The surface covered by this minibinder was formed by two helical stretches of a rhodanese-like domain-containing protein from Thermoleophilia, together with neighbouring loops. It offered small nonpolar side chains, aromatic rings and exposed backbone, interspersed with charged groups.

Target sequence: MDTVTQTDIAQAHFANRLAVETDVADVAATLTTHEDDFVLLDVRSRTSYDAGHLPGAVRLHHSEITKESVASLPEGLVIAYCWGPACNGACKAALRLAELGRPVKEMLGGFDHWVRDGHPVETSS

Starting binder sequence: QNWLENYERDRHRYRRRMRGASREELLRVFREIRRRYRRLAERAERRGEAERVIRFYRTKERRADVIIRLLENGEIDEDESDDDIINAMFGPQ

The two are predicted to dock like this:
């Protein structure tokens, strides 16, 4: 058996991060260039969502993720987001979705960075 | 340069003012927030500031506007606390 090198460990680590994490810039670019083939999932409160969310995002609070609630989402990869770095709700949601077998990534930076970078925002009112 | 720092000071100031506030007080504060970010957006437009700064302010104005309407119409779910409403404007602490 060959010895595991530091570069082997780094490769595995960063490959995993790229597999399950994305960021505001990548999501914004994807929205401008693709037909919707993923589900943007807002895991914040209803009032937070209503007052502004990513274009086309659907809401499911991270505490409400069950087999039944996930089945009612559109099909495809889920990209989950919360408020940003101070909120682990998207990570909690991504874990629960993965446990239920749903392909998922977390959008790092969340809603706060989305707005700070000047990307479009929808409201539900 | 410092518009994000000014926003963070606003965020802390308004969150403090809204803690424990009655529904009537929350509406008054949100109306003040809406007016402030409308004025900041208008000033940024006149000064030719970057589009992302103008959009940031307009997003905050619109966010406050939606929350005001929901409060006025009684459309916020009873299971959302006053803290949830405050966090809906500025995010969690």
């Amino acid at each position: 058996m060959d010895t595991v090198t530091q570069t082997d460990i780094a490769q595995a680590h960063f490959a995993n991060r790229l597999a399950v994490e994305t960021d505001v810039a990548d999501v914004a670019a994807t929205l401008t260039t693709h037909e919707d083939d993923f589900v943007l999932l807002d895991v914040r409160s209803r009032t937070s969502y209503d007052a502004g969310h990513l274009p086309g995002a659907v809401r499911l609070h991270h505490s409400e993720i069950t087999k039944e609630s996930v089945a009612s989402l559109p099909e495809g990869l889920v990209i989950a987001y919360c408020w940003g770095p101070a909120c682990n709700g998207a990570c909690k949601a991504a874990l629960r979705l993965a446990e239920l077998g749903r392909p998922v990534k977390e959008m790092l930076g969340g809603f706060d960075h989305w707005v700070r970078d000047g990307h479009p925002v929808e409201t539900s009112s | 340069q410092n518009w994000l720092e000014n926003y963070e000071r606003d965020r802390h100031r308004y969150r403090r003012r809204m803690r424990g506030a009655s529904r009537e007080e929350l509406l008054r504060v949100f109306r003040e927030i809406r007016r402030r970010y409308r004025r900041l957006a208008e000033r940024a437009e006149r000064r030719g500031e970057a589009e992302r700064v103008i959009r940031f302010y307009r997003t905050k104005e619109r966010r406050a506007d939606v929350i005001i309407r929901l409060l006025e119409n009684g459309e916020i779910d009873e299971d959302e606390s006053d803290d949830d409403i405050i966090n809906a404007m500025f995010g969690p602490q």

One target helix carried Arg46, Thr47, Ser48 and Ala51, and the other Phe111, Val115 and Arg116. The binder's third helix reached across both. All structures and binding outcomes described here were computed, not measured.

## Candidate 1: L70T

The swap L70T was predicted to weaken binding greatly. Leu70, in the binder's third helix, had only grazed target Thr47 and Asp50, yet the smaller, polar threonine left no reliably placed complex. Such light contact did not explain the loss, though threonine's poor fit in helices may have contributed.

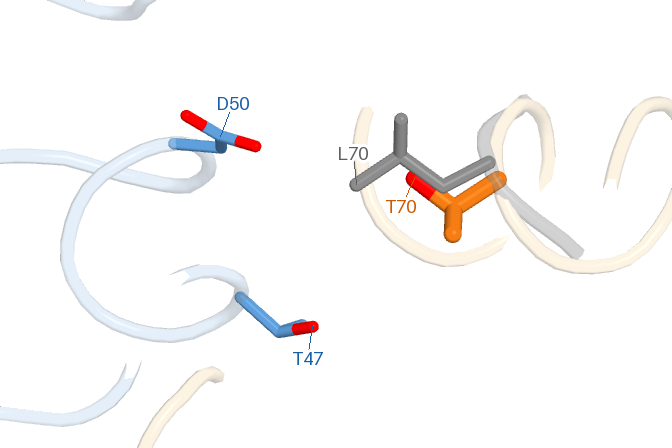
L70T overlaid on the earlier pose, with the old side chain gray, the new one orange, and target Thr47 and Asp50 blue. Only one of the repeated predictions is pictured each time, with dashes for its possible hydrogen bonds; the text goes by what most predictions agree on, which may be fewer bonds.

## Candidate 2: T59E

The predicted effect of T59E was strongly negative. Binder Thr59, in the third helix, had rested against target Val115, and with glutamate the docking became uncertain. A longer, charged side chain probably suited this nonpolar spot poorly.

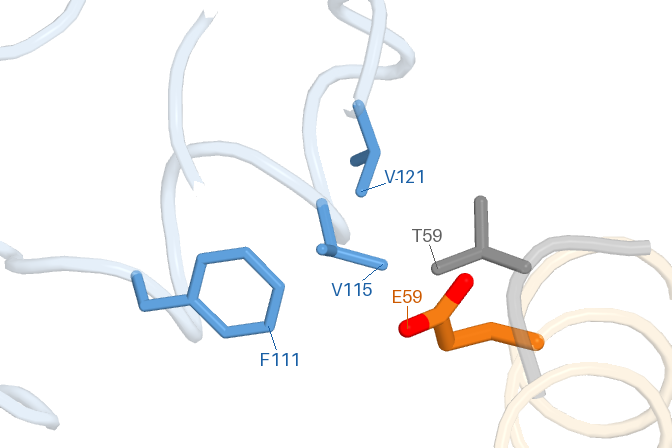
T59E beside target Phe111, Val115 and Val121.

## Candidate 3: F56Y and V66Q

Together, F56Y and V66Q were predicted to destabilize the complex severely. On the binder's third helix, Phe56 had lain against target Val115 and Arg116, and Val66 against Ala51 and Thr123. No dependable arrangement emerged afterwards. Both swaps added polarity at packing sites, but neither could be blamed alone.

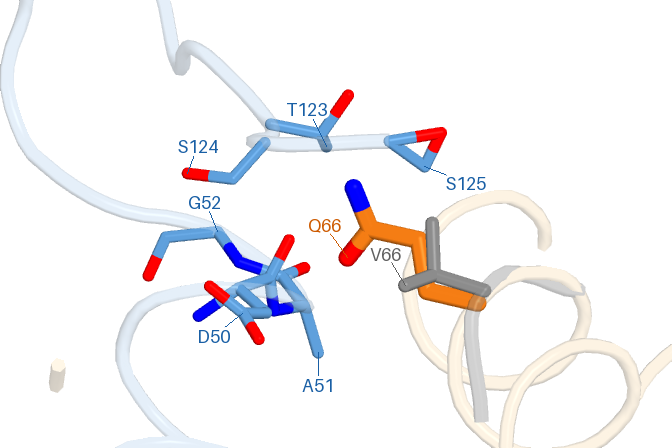
V66Q overlaid on the earlier pose, near target Asp50, Ala51 and Thr123.

## Candidate 4: D79F

D79F had a large negative predicted effect. Binder Asp79 sat in a loop without lasting target contact, so no lost interaction explained why the phenylalanine variant lacked a clear placement. An aromatic ring may have disturbed a loop better suited to polar residues.

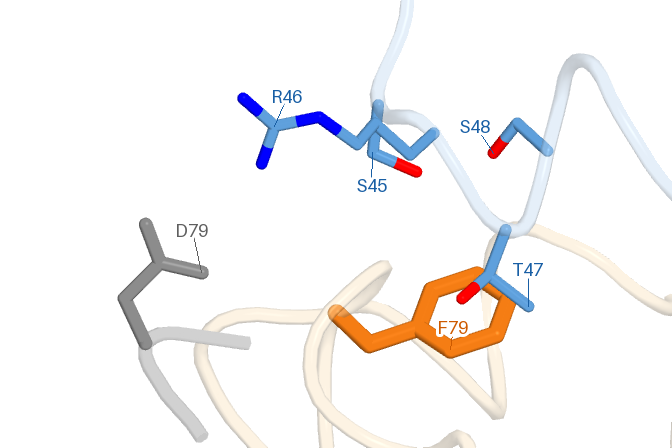
D79F overlaid on the earlier pose, near target Ser45, Arg46, Thr47 and Ser48.

## Candidate 5: D77S and D79E

Pairing D77S with D79E left predicted binding essentially unchanged. In the binder's loop, serine gave up Asp77's salt bridge to target Arg46, while Glu79, like the aspartate before it, made no lasting contact. Elsewhere, binder Arg69 gained a hydrogen bond to target Ser125, possibly offsetting the loss. Neither swap was kept.

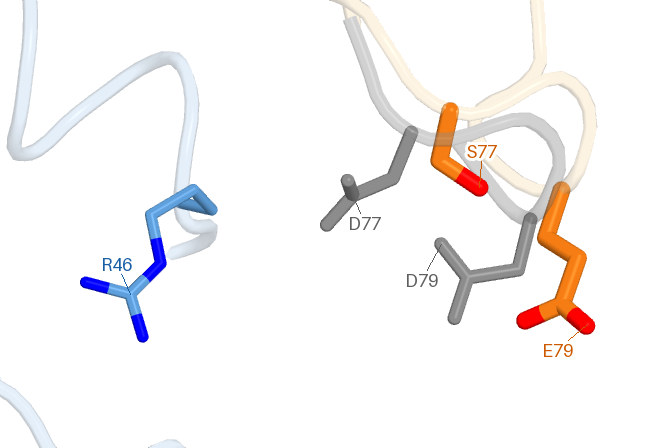
D77S and D79E with target Arg46.

## Candidate 6: D77I and D79L

At the same positions, D77I and D79L were predicted to weaken binding sharply. Isoleucine could not reproduce the charge pairing with target Arg46, and the binder's position became unreliable. As with D79F, hydrophobic residues seemed ill suited to this acidic loop.

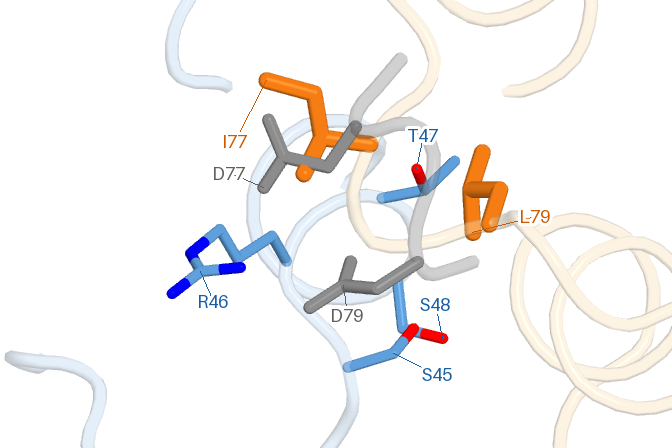
D77I and D79L overlaid on the earlier pose, near target Ser45, Arg46, Thr47 and Ser48.

## Candidate 7: V66S and P92E

For V66S with P92E, the predicted effect was heavily negative. Binder Val66 had covered target Ala51 and Thr123, while Pro92, in the binder's tail, had leaned on target Trp83. The variant found no convincing fit. Replacing nonpolar surface with polar groups could have hurt at either site.

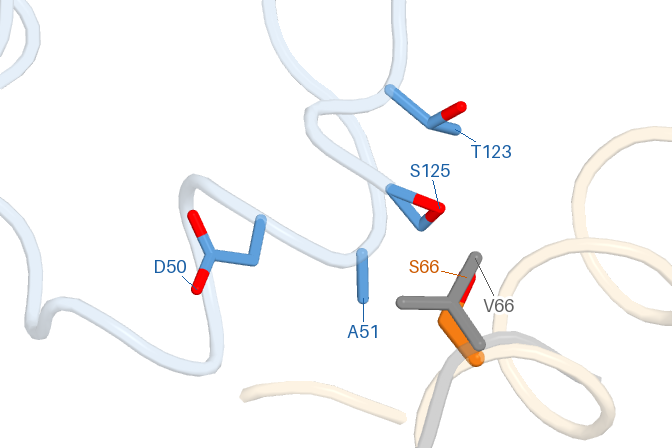
V66S overlaid on the earlier pose, near target Asp50, Ala51, Thr123 and Ser125.

## Candidate 8: F56W and A88N

Combining F56W and A88N was predicted to destabilize the complex greatly. Binder Phe56 had met target Val115 and Arg116, and Ala88, in the binder's fourth helix, had nestled against target Thr47 and Ser48. Both side chains grew, so crowding at either site might explain why no trustworthy docking remained.

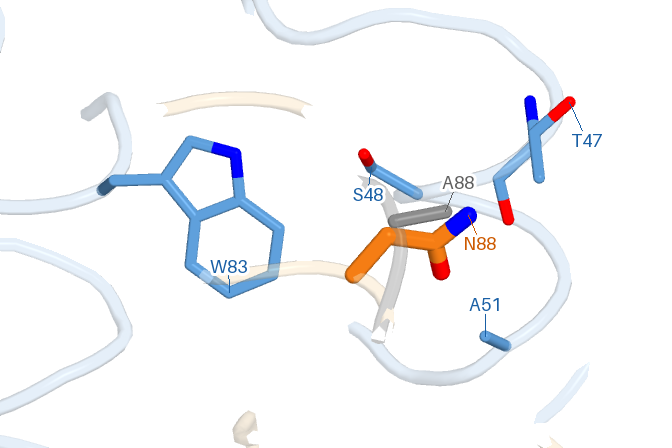
A88N beside target Thr47, Ser48, Ala51 and Trp83.

## Candidate 9: A88I

A88I on its own was predicted to weaken binding severely. The binder's alanine had presented just a methyl group to target Thr47 and Ser48. Branched isoleucine, which left the bound arrangement in doubt, probably needed more room than they allowed.

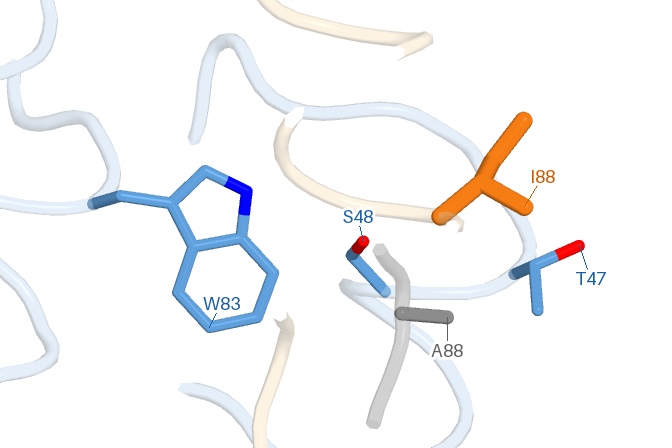
A88I beside target Thr47, Ser48 and Trp83.

## Candidate 10: D77T

The predicted effect of D77T was negative, though less drastic than the earlier losses. The binder's loop lost its salt bridge to target Arg46, and threonine formed nothing lasting in its place. This suggested that the bridge helped, and that candidate 5 had somehow compensated for losing it.

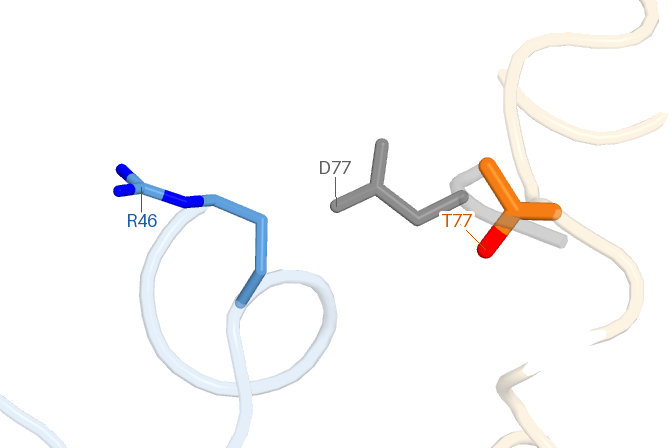
D77T with target Arg46.

## Candidate 11: A88L

A88L was predicted to destabilize the complex strongly. The binder's close fit against target Thr47 and Ser48 gave way to an uncertain placement. Because leucine sits comfortably in helices, bulk was a likelier cause than a weakened fourth helix.

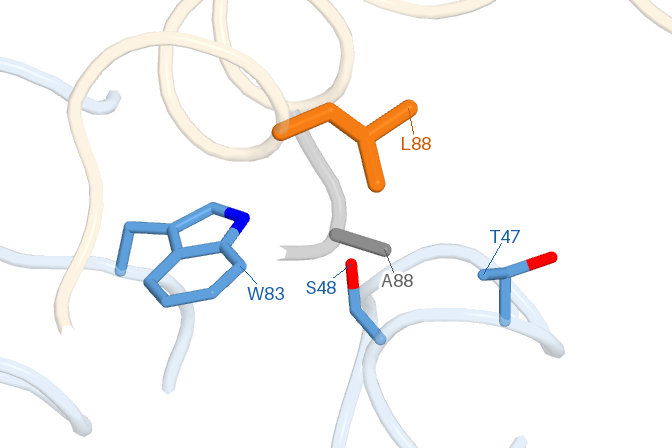
A88L beside target Thr47, Ser48 and Trp83.

## Candidate 12: A88G

With A88G, the predicted effect was large and negative. Glycine removed the methyl group that had touched target Thr47 and Ser48, and no reliable complex resulted. Lost packing or a more flexible helix could have been responsible. The starting binder was still the best design so far.

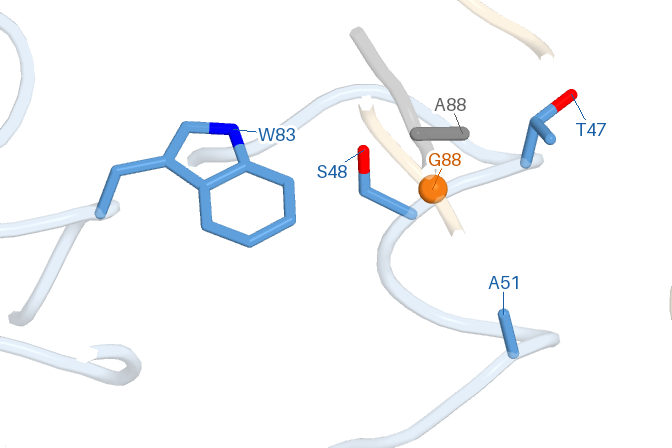
A88G beside target Thr47, Ser48, Ala51 and Trp83.

## Candidate 13: R62Q

R62Q was predicted to strengthen binding. Arg62, in the binder's third helix, had rested on target Thr123, and glutamine did the same, so the contacts did not explain the gain. A shorter, neutral side chain may have offered that packing without the cost of partly burying a charge. This became the best design so far.

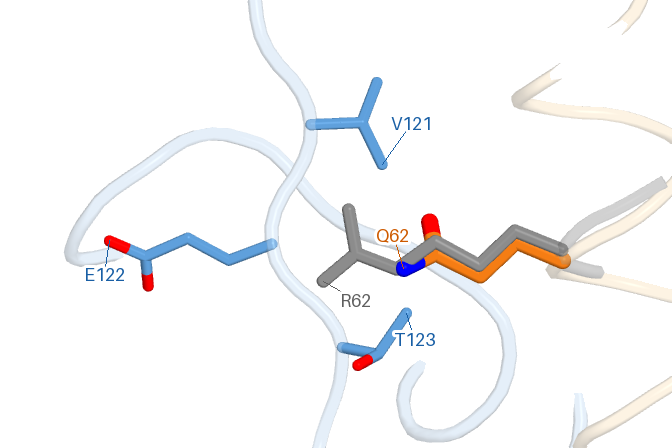
R62Q beside target Val121, Glu122 and Thr123.

## Candidate 14: I67M and L70M

Added to the R62Q design, I67M and L70M were predicted to weaken binding greatly. In the binder's third helix, Ile67 had pressed against target Ala51, while Leu70 had brushed Thr47 and Asp50. The methionines gave no dependable docking, perhaps because flexible chains held this region less firmly than branched ones. Their separate effects were unknown, and both were dropped.

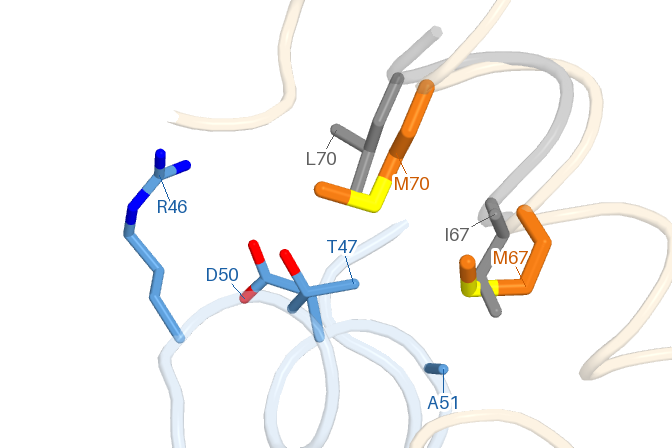
I67M and L70M beside target Arg46, Thr47, Asp50 and Ala51.

## Candidate 15: D83E and F90L

D83E and F90L, both in the binder's fourth helix, were together predicted to stabilize the complex. Position 83 made no lasting target contact before or after, and leucine gave up Phe90's faint touch on target Trp83.

Elsewhere, binder Arg63 gained a hydrogen bond to the backbone of target Ala51, binder Ile67 gained packing against target Thr47, and binder Val66 lost contact with target Asp50. The swaps may have reseated the third helix indirectly, though neither could be credited alone. Both joined R62Q in the best design so far.

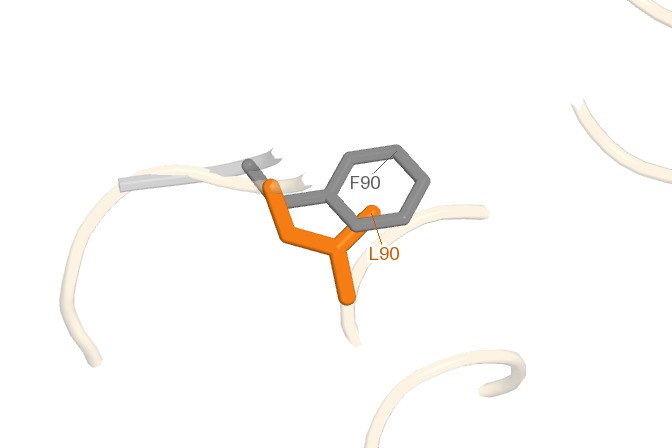
F90L, with no target residue close enough to be drawn.

## Candidate 16: M89Q

The predicted effect of M89Q was strongly negative. Neither methionine nor glutamine at this fourth-helix position engaged the target steadily. However, binder Glu8 lost a salt bridge to target Arg116, and binder Arg63 lost its hydrogen bond to the backbone of target Ser48, although it also escaped the like charge of target Arg44. Methionine may have supported the binder's internal packing and so positioned these residues. The swap was discarded.

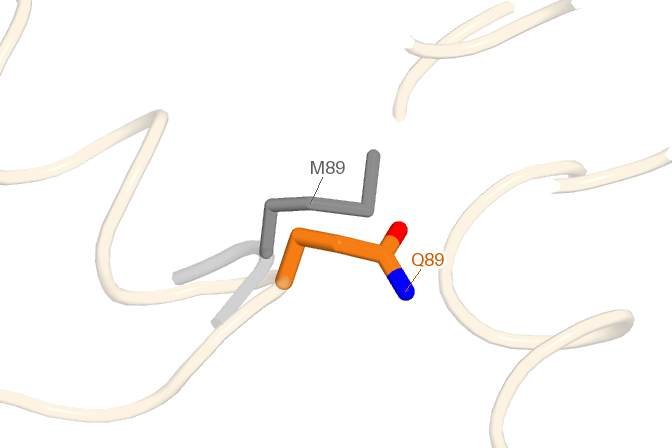
M89Q, with no target residue near enough to appear.

## The resulting design

The best design overall was candidate 15, which carried R62Q, D83E and F90L and was predicted to bind far more strongly than the starting binder, in a confidently modelled complex.

Final binder sequence: QNWLENYERDRHRYRRRMRGASREELLRVFREIRRRYRRLAERAERRGEAERVIRFYRTKEQRADVIIRLLENGEIDEDESDEDIINAMLGPQ

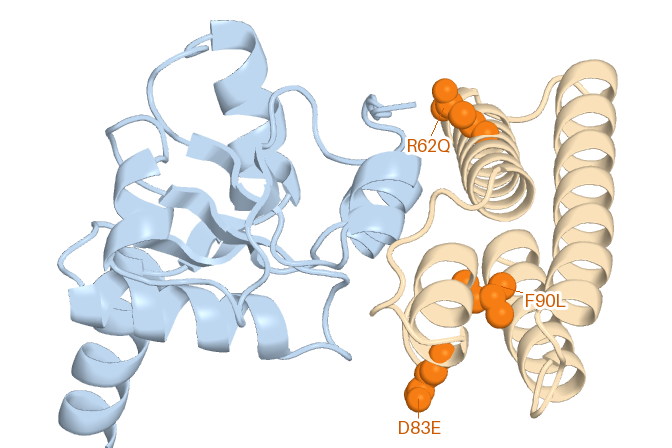
The whole final complex, with the target pale blue, the binder pale orange, and the R62Q, D83E and F90L side chains as orange spheres.

## What this target wants from a binder

The predictions favored an interface carried by the binder's third helix: aromatic Phe56 and compact, uncharged Thr59 against target Val115, branched nonpolar Val66 and Ile67 over target Ala51, and neutral glutamine rather than arginine at position 62 beside target Thr123. Binder Arg63 and Glu80 supplied hydrogen bonds to the target's backbone, and Glu8 paired with target Arg116, though none of these was varied.

Against target Thr47 and Ser48, the predictions favored alanine at binder position 88 over both larger residues and glycine. They also favored keeping binder Leu70 and Met89, and pairing Glu83 with Leu90, despite little direct contact. Acidic residues suited binder positions 77 and 79, although Asp77's salt bridge was not among the final contacts. The changes to avoid were hydrophobic residues in that loop, a negative charge at position 59 and, on the weaker evidence of paired swaps, polar replacements at the packing positions 56, 66 and 92.